# Tuning a nanobody against a DUF2185 domain-containing protein

The starting design is a nanobody that meets its target, a DUF2185 domain-containing protein, with all three CDR loops and part of its framework.

Target sequence: MGFFNKLKFNKNHKLLDEKFPFYDNPNTAVITCSHIIDKENPILYVSHDANDGMWQFLCGKEHEIEDSKIISLKEMYEIDKSIGILKNMACGYYAQRKNKDEEWIIKKHNN

Starting nanobody: DVQLVESGGGLVQPGGSLRLSCAASGFTFSDYIMSWFRQAPGKEREFIGAIGWSGSWSYYAVSEKGRFTISRDNSKNTLYLQMNSLRPEDTAVYYCAAFEFRPLGLPFVSRFYWGQGTLVTVSS

Residues are numbered sequentially along each chain, not by an antibody scheme. The nanobody's I33, F47, A50 and F99 gather around I70 on a target strand, while CDR3 also reaches target I31, Y45 and L58. All structures are computed, and calculation rather than experiment decides whether a mutation strengthens, weakens or maintains binding.

## 1. P107G

P107 in CDR3 rests against target H109. What happens when glycine replaces it?

Result: The modelled interaction gets much stronger, and this mutant becomes the working design. G107 only grazes target Y45, Q56 and L58. The nanobody repositions, and its Y59 loses a hydrogen bond to the backbone of target S72. The gain may come from freeing the loop of proline's constraint.

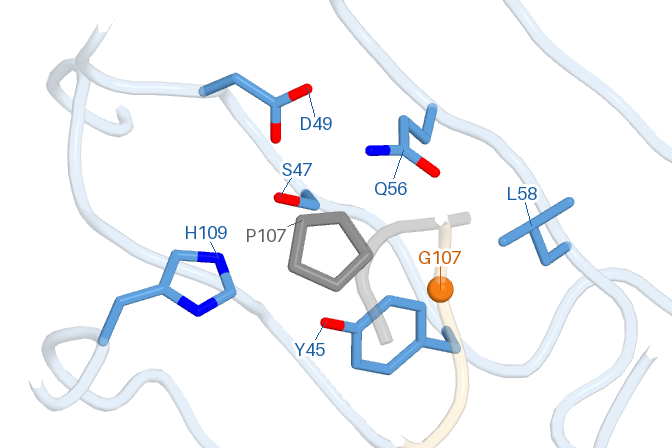
P107G near target Y45, Q56, L58 and H109, with the old side chain gray, the new residue orange and target residues blue. These views use one predicted model apiece and draw its polar contacts as dashes; some don't hold up in repeat predictions, and the text doesn't count them.

## 2. G107Y

G107 makes only light contact with target Y45, Q56 and L58. How does a large aromatic residue fare here?

Result: Predicted affinity is about the same, so glycine stays. Y107 lies against target Y45, Q56 and H109, and binder G105 gains a backbone hydrogen bond with target H63, without evident benefit.

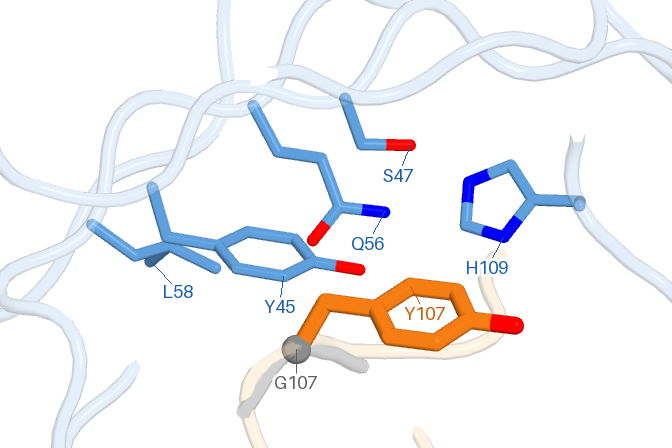
G107Y beside target Y45, Q56, L58 and H109.

## 3. G107I

What if isoleucine takes the place of G107, at the edge of target Y45, Q56 and L58?

Result: The calculation has no clear preference, and glycine is kept. I107 meets target Y45 and L58, but covering this hydrophobic patch seems to add little.

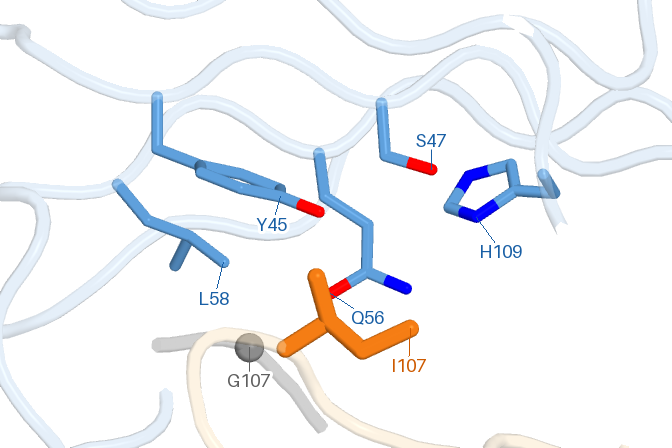
G107I beside target Y45, Q56 and L58.

## 4. F99L

F99 in CDR3 touches target I70. What does exchanging its ring for leucine do?

Result: The mutant performs comparably in silico and is not carried forward. L99 contacts target I31 and I70, suggesting that a smaller hydrophobic side chain can serve these strand residues too.

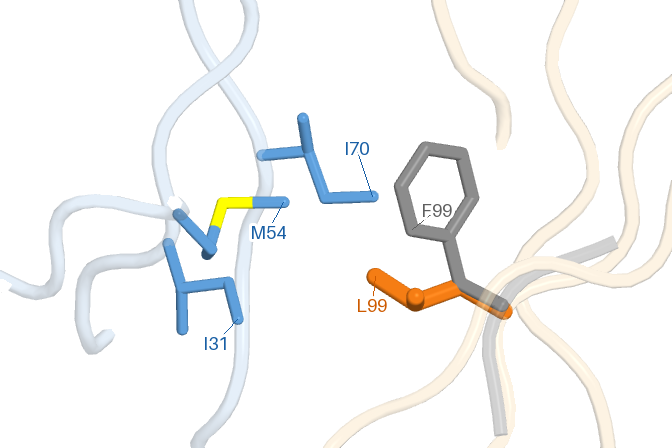
F99L with target I31, M54 and I70.

## 5. G107V

Valine branches close to the backbone. How does it compare with G107, which skims target Y45, Q56 and L58?

Result: The modelled interaction is essentially unchanged, and G107 remains. V107 contacts target Y45 and L58, while binder Y59 trades target S72 and E75 for I37 and K69. With glycine, tyrosine, isoleucine and valine all alike, the earlier gain probably reflects the removal of proline.

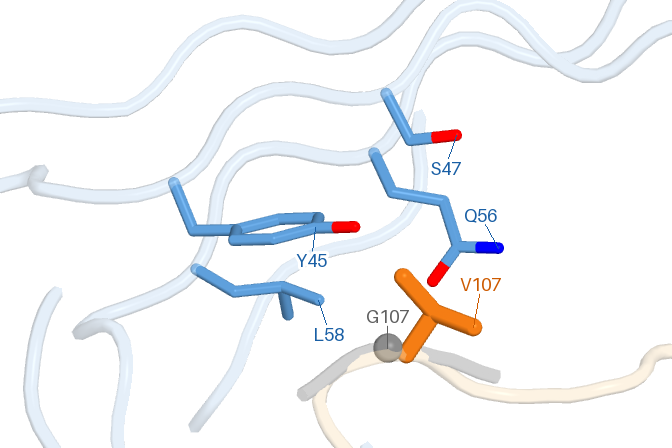
V107, from G107V, near target Y45, Q56 and L58.

## 6. P103Q

P103 in CDR3 sits against target H63, E64 and I65. What follows a change to glutamine?

Result: Predicted affinity is lower, so proline stays. Q103 touches target H63 and hydrogen-bonds to its backbone, but gives up E64 and I65. The new bond apparently cannot replace the ring's fit or its shaping of the loop.

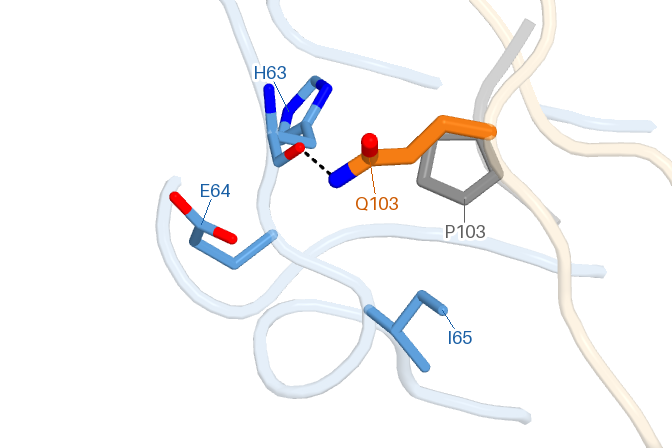
P103Q alongside target H63, E64 and I65.

## 7. A50M

The methyl group of A50 in CDR2 touches target I70. How does the longer methionine fare?

Result: It is strongly disfavored by the calculation and is dropped. No reliable arrangement of the complex emerges, so contacts cannot explain the loss. Crowding near target I70 is one possibility.

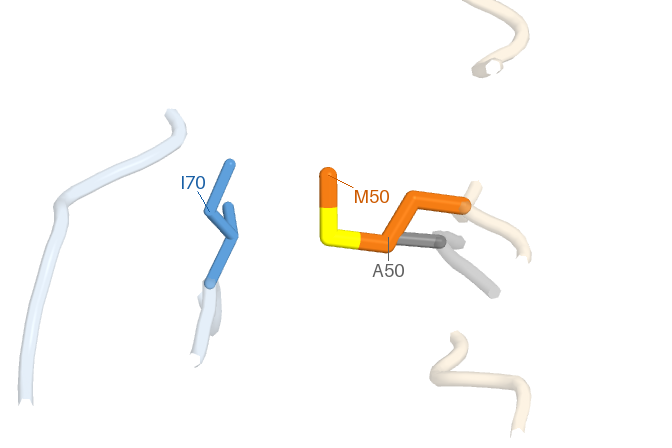
A50M with target I70.

## 8. F108D

F108 in CDR3 nestles among target I31, L58, H63 and S68, and its backbone hydrogen-bonds to target Q56. What does aspartate do here?

Result: The modelled interaction gets weaker, and F108 is retained. The nanobody settles differently, with D108 merely brushing target N111. A short, charged side chain probably cannot stand in for a ring on this partly hydrophobic surface.

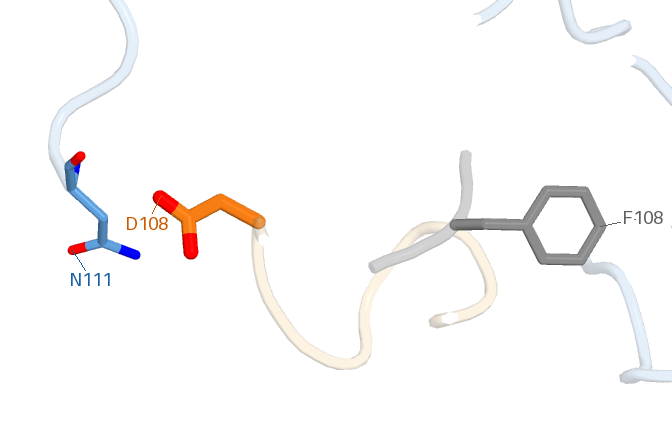
F108D near target N111, with the old binder overlaid on the new pose.

## 9. I33H

I33 in CDR1 leans on target I70. What is the effect of histidine?

Result: Predicted affinity holds about level, and isoleucine stays. H33 still touches target I70 and adds hydrogen bonds to the backbone and side chain of target S68. These may only repay the cost of taking polar groups out of water.

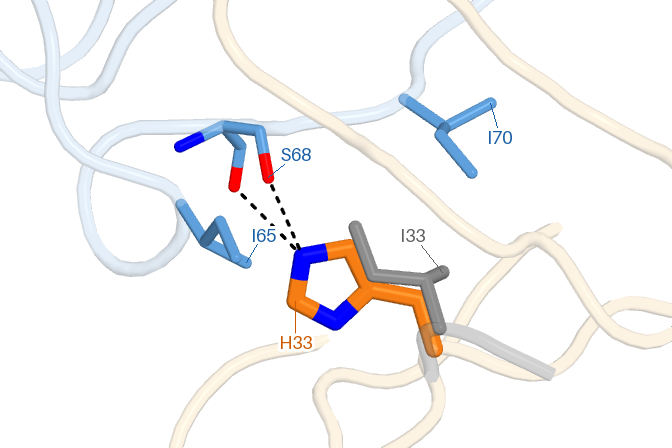
I33H with target I65, S68 and I70.

## 10. F108N

Asparagine is polar but uncharged. How does it do in place of F108, whose ring contacts target I31, L58, H63 and S68?

Result: This mutant underperforms in silico and is set aside. The binder moves, leaving N108 in faint contact with target D49, H109 and N111. Since aspartate also loses ground, the missing ring is a likelier cause than charge.

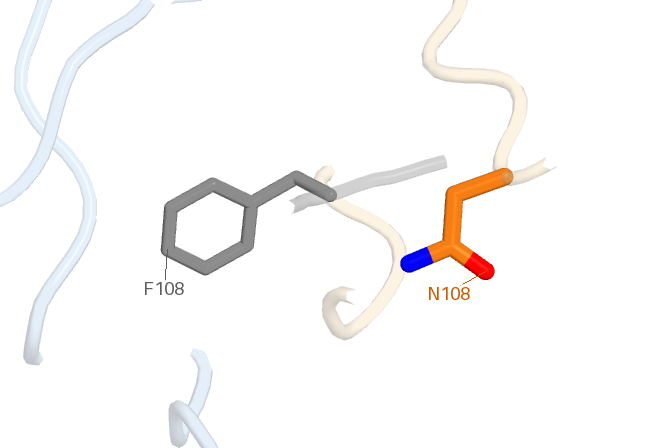
F108N, with the old binder overlaid on the new pose and no target residue near enough to draw.

## 11. A50Y

What happens if A50, next to target I70, becomes tyrosine?

Result: Predicted affinity falls, so alanine is kept. Y50 still contacts target I70, but binder W53 loses target I65 and E66. The added bulk may displace the rest of CDR2.

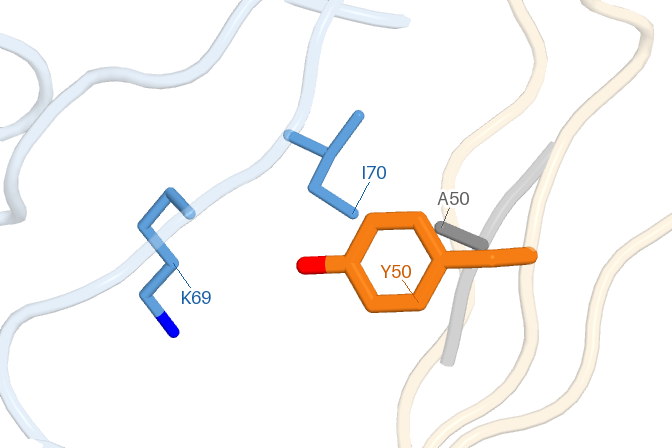
A50Y beside target K69 and I70.

## 12. F101L

F101 in CDR3 contacts target I31, S68 and I70. How does leucine compare?

Result: The mutant outperforms the working design in silico and replaces it. L101 keeps target I31 and reaches I65 in a target helix, leaving S68 and I70. A smaller side chain may fit this space more easily.

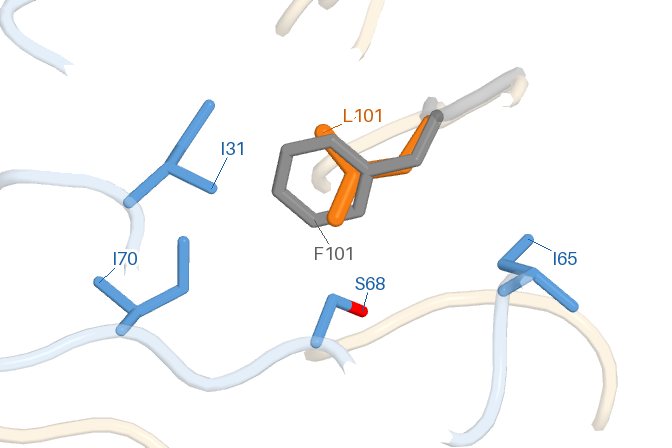
F101L among target I31, I65, S68 and I70.

## 13. L101D

L101 now lies against target I31 and I65. What does a negative charge do at this position?

Result: The modelled interaction is about as strong, and leucine stays. D101 exchanges those hydrophobic contacts for a hydrogen bond to target S68. Both residues are smaller than phenylalanine, so size may matter more here than polarity.

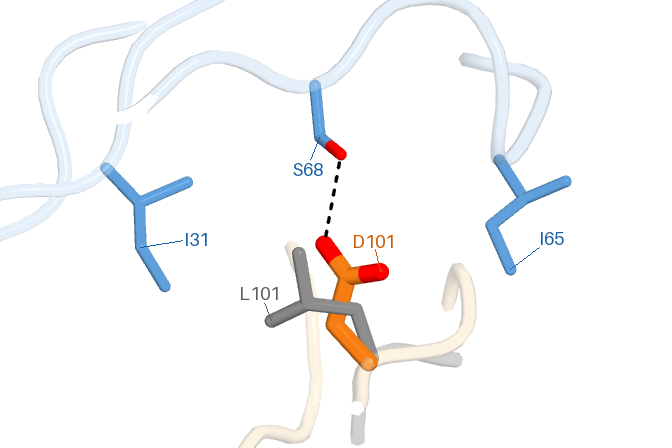
L101D with target I31, I65 and S68.

## 14. F112W

F112 in CDR3 touches D52 in a target loop. What comes of enlarging it to tryptophan?

Result: Predicted affinity is higher, and W112 joins the working design. It contacts target M54 and I70, plausibly better partners for an aromatic ring than aspartate. Binder Y59 also gains hydrogen bonds to target E75 and the S72 backbone, although binder F37 loses target A29.

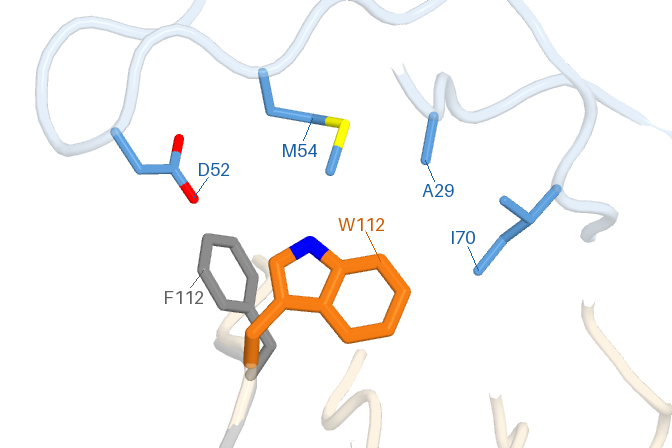
F112W with target A29, D52, M54 and I70.

## 15. A50L

In the working design, A50 only just reaches target I70. How does leucine perform there?

Result: The modelled interaction gets much weaker, and alanine remains. L50 presses against target I70, while binder F47 loses target I70, I71 and its hydrogen bond to N27. Like methionine and tyrosine, leucine probably crowds the site, though size alone does not explain why tyrosine costs less.

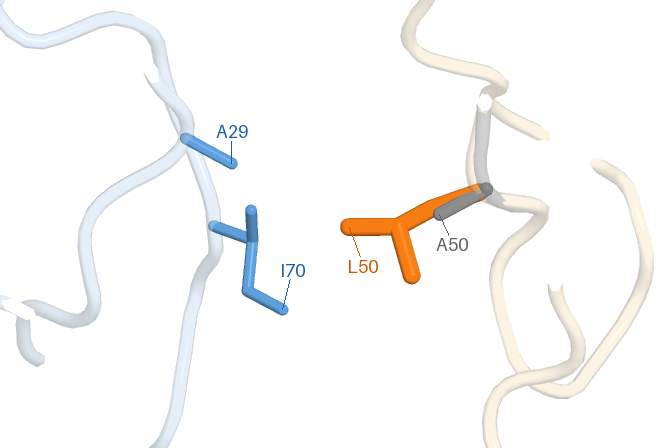
A50L near target A29 and I70, with the old binder overlaid on the new pose.

## 16. W53R

W53 in CDR2 lies on the target's helical I65 and E66. What does arginine do in its place?

Result: The calculation rates the two about equally, so tryptophan stays. R53 keeps target I65 and forms a salt bridge with E66, while binder F47 and Y59 lose hydrogen bonds to target N27 and the S72 backbone, respectively. Gains and losses may cancel.

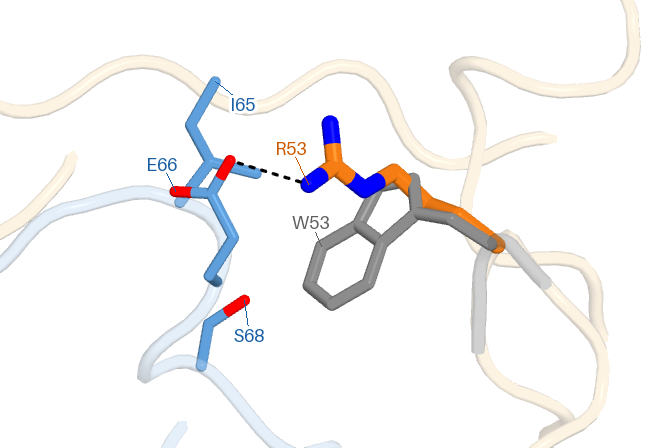
W53R beside target I65, E66 and S68.

## What this target wants from a binder

The best design overall is P107G/F101L/F112W, with predicted affinity far higher than that of the start.

Final nanobody: DVQLVESGGGLVQPGGSLRLSCAASGFTFSDYIMSWFRQAPGKEREFIGAIGWSGSWSYYAVSEKGRFTISRDNSKNTLYLQMNSLRPEDTAVYYCAAFELRPLGLGFVSRWYWGQGTLVTVSS

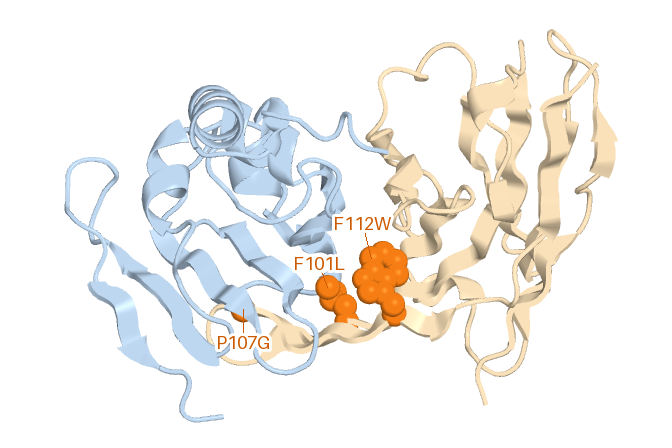
The final complex, with the target pale blue, the binder pale orange and the side chains changed by P107G/F101L/F112W as orange spheres.

The predictions favor hydrophobic cover for the target's strands. Binder I33, F47, F99 and W112 surround target I70, and binder F108 covers target I31 and L58. Hydrogen bonds supplement this core, from binder Y59 to target S72 and E75, and from the backbones of binder F47 and F108 to target N27 and Q56.

On the nanobody, the calculations prefer alanine at 50, proline at 103, phenylalanine at 108 and tryptophan at 112. Position 101 does best with something smaller than phenylalanine, and 107 accepts every tested alternative to proline. Histidine at 33, leucine at 99 and arginine at 53 are tolerated without gain.

The predictions argue against bulk at 50, small polar residues at 108, glutamine at 103 and proline at 107. An added hydrogen bond or salt bridge does not by itself mean higher predicted affinity.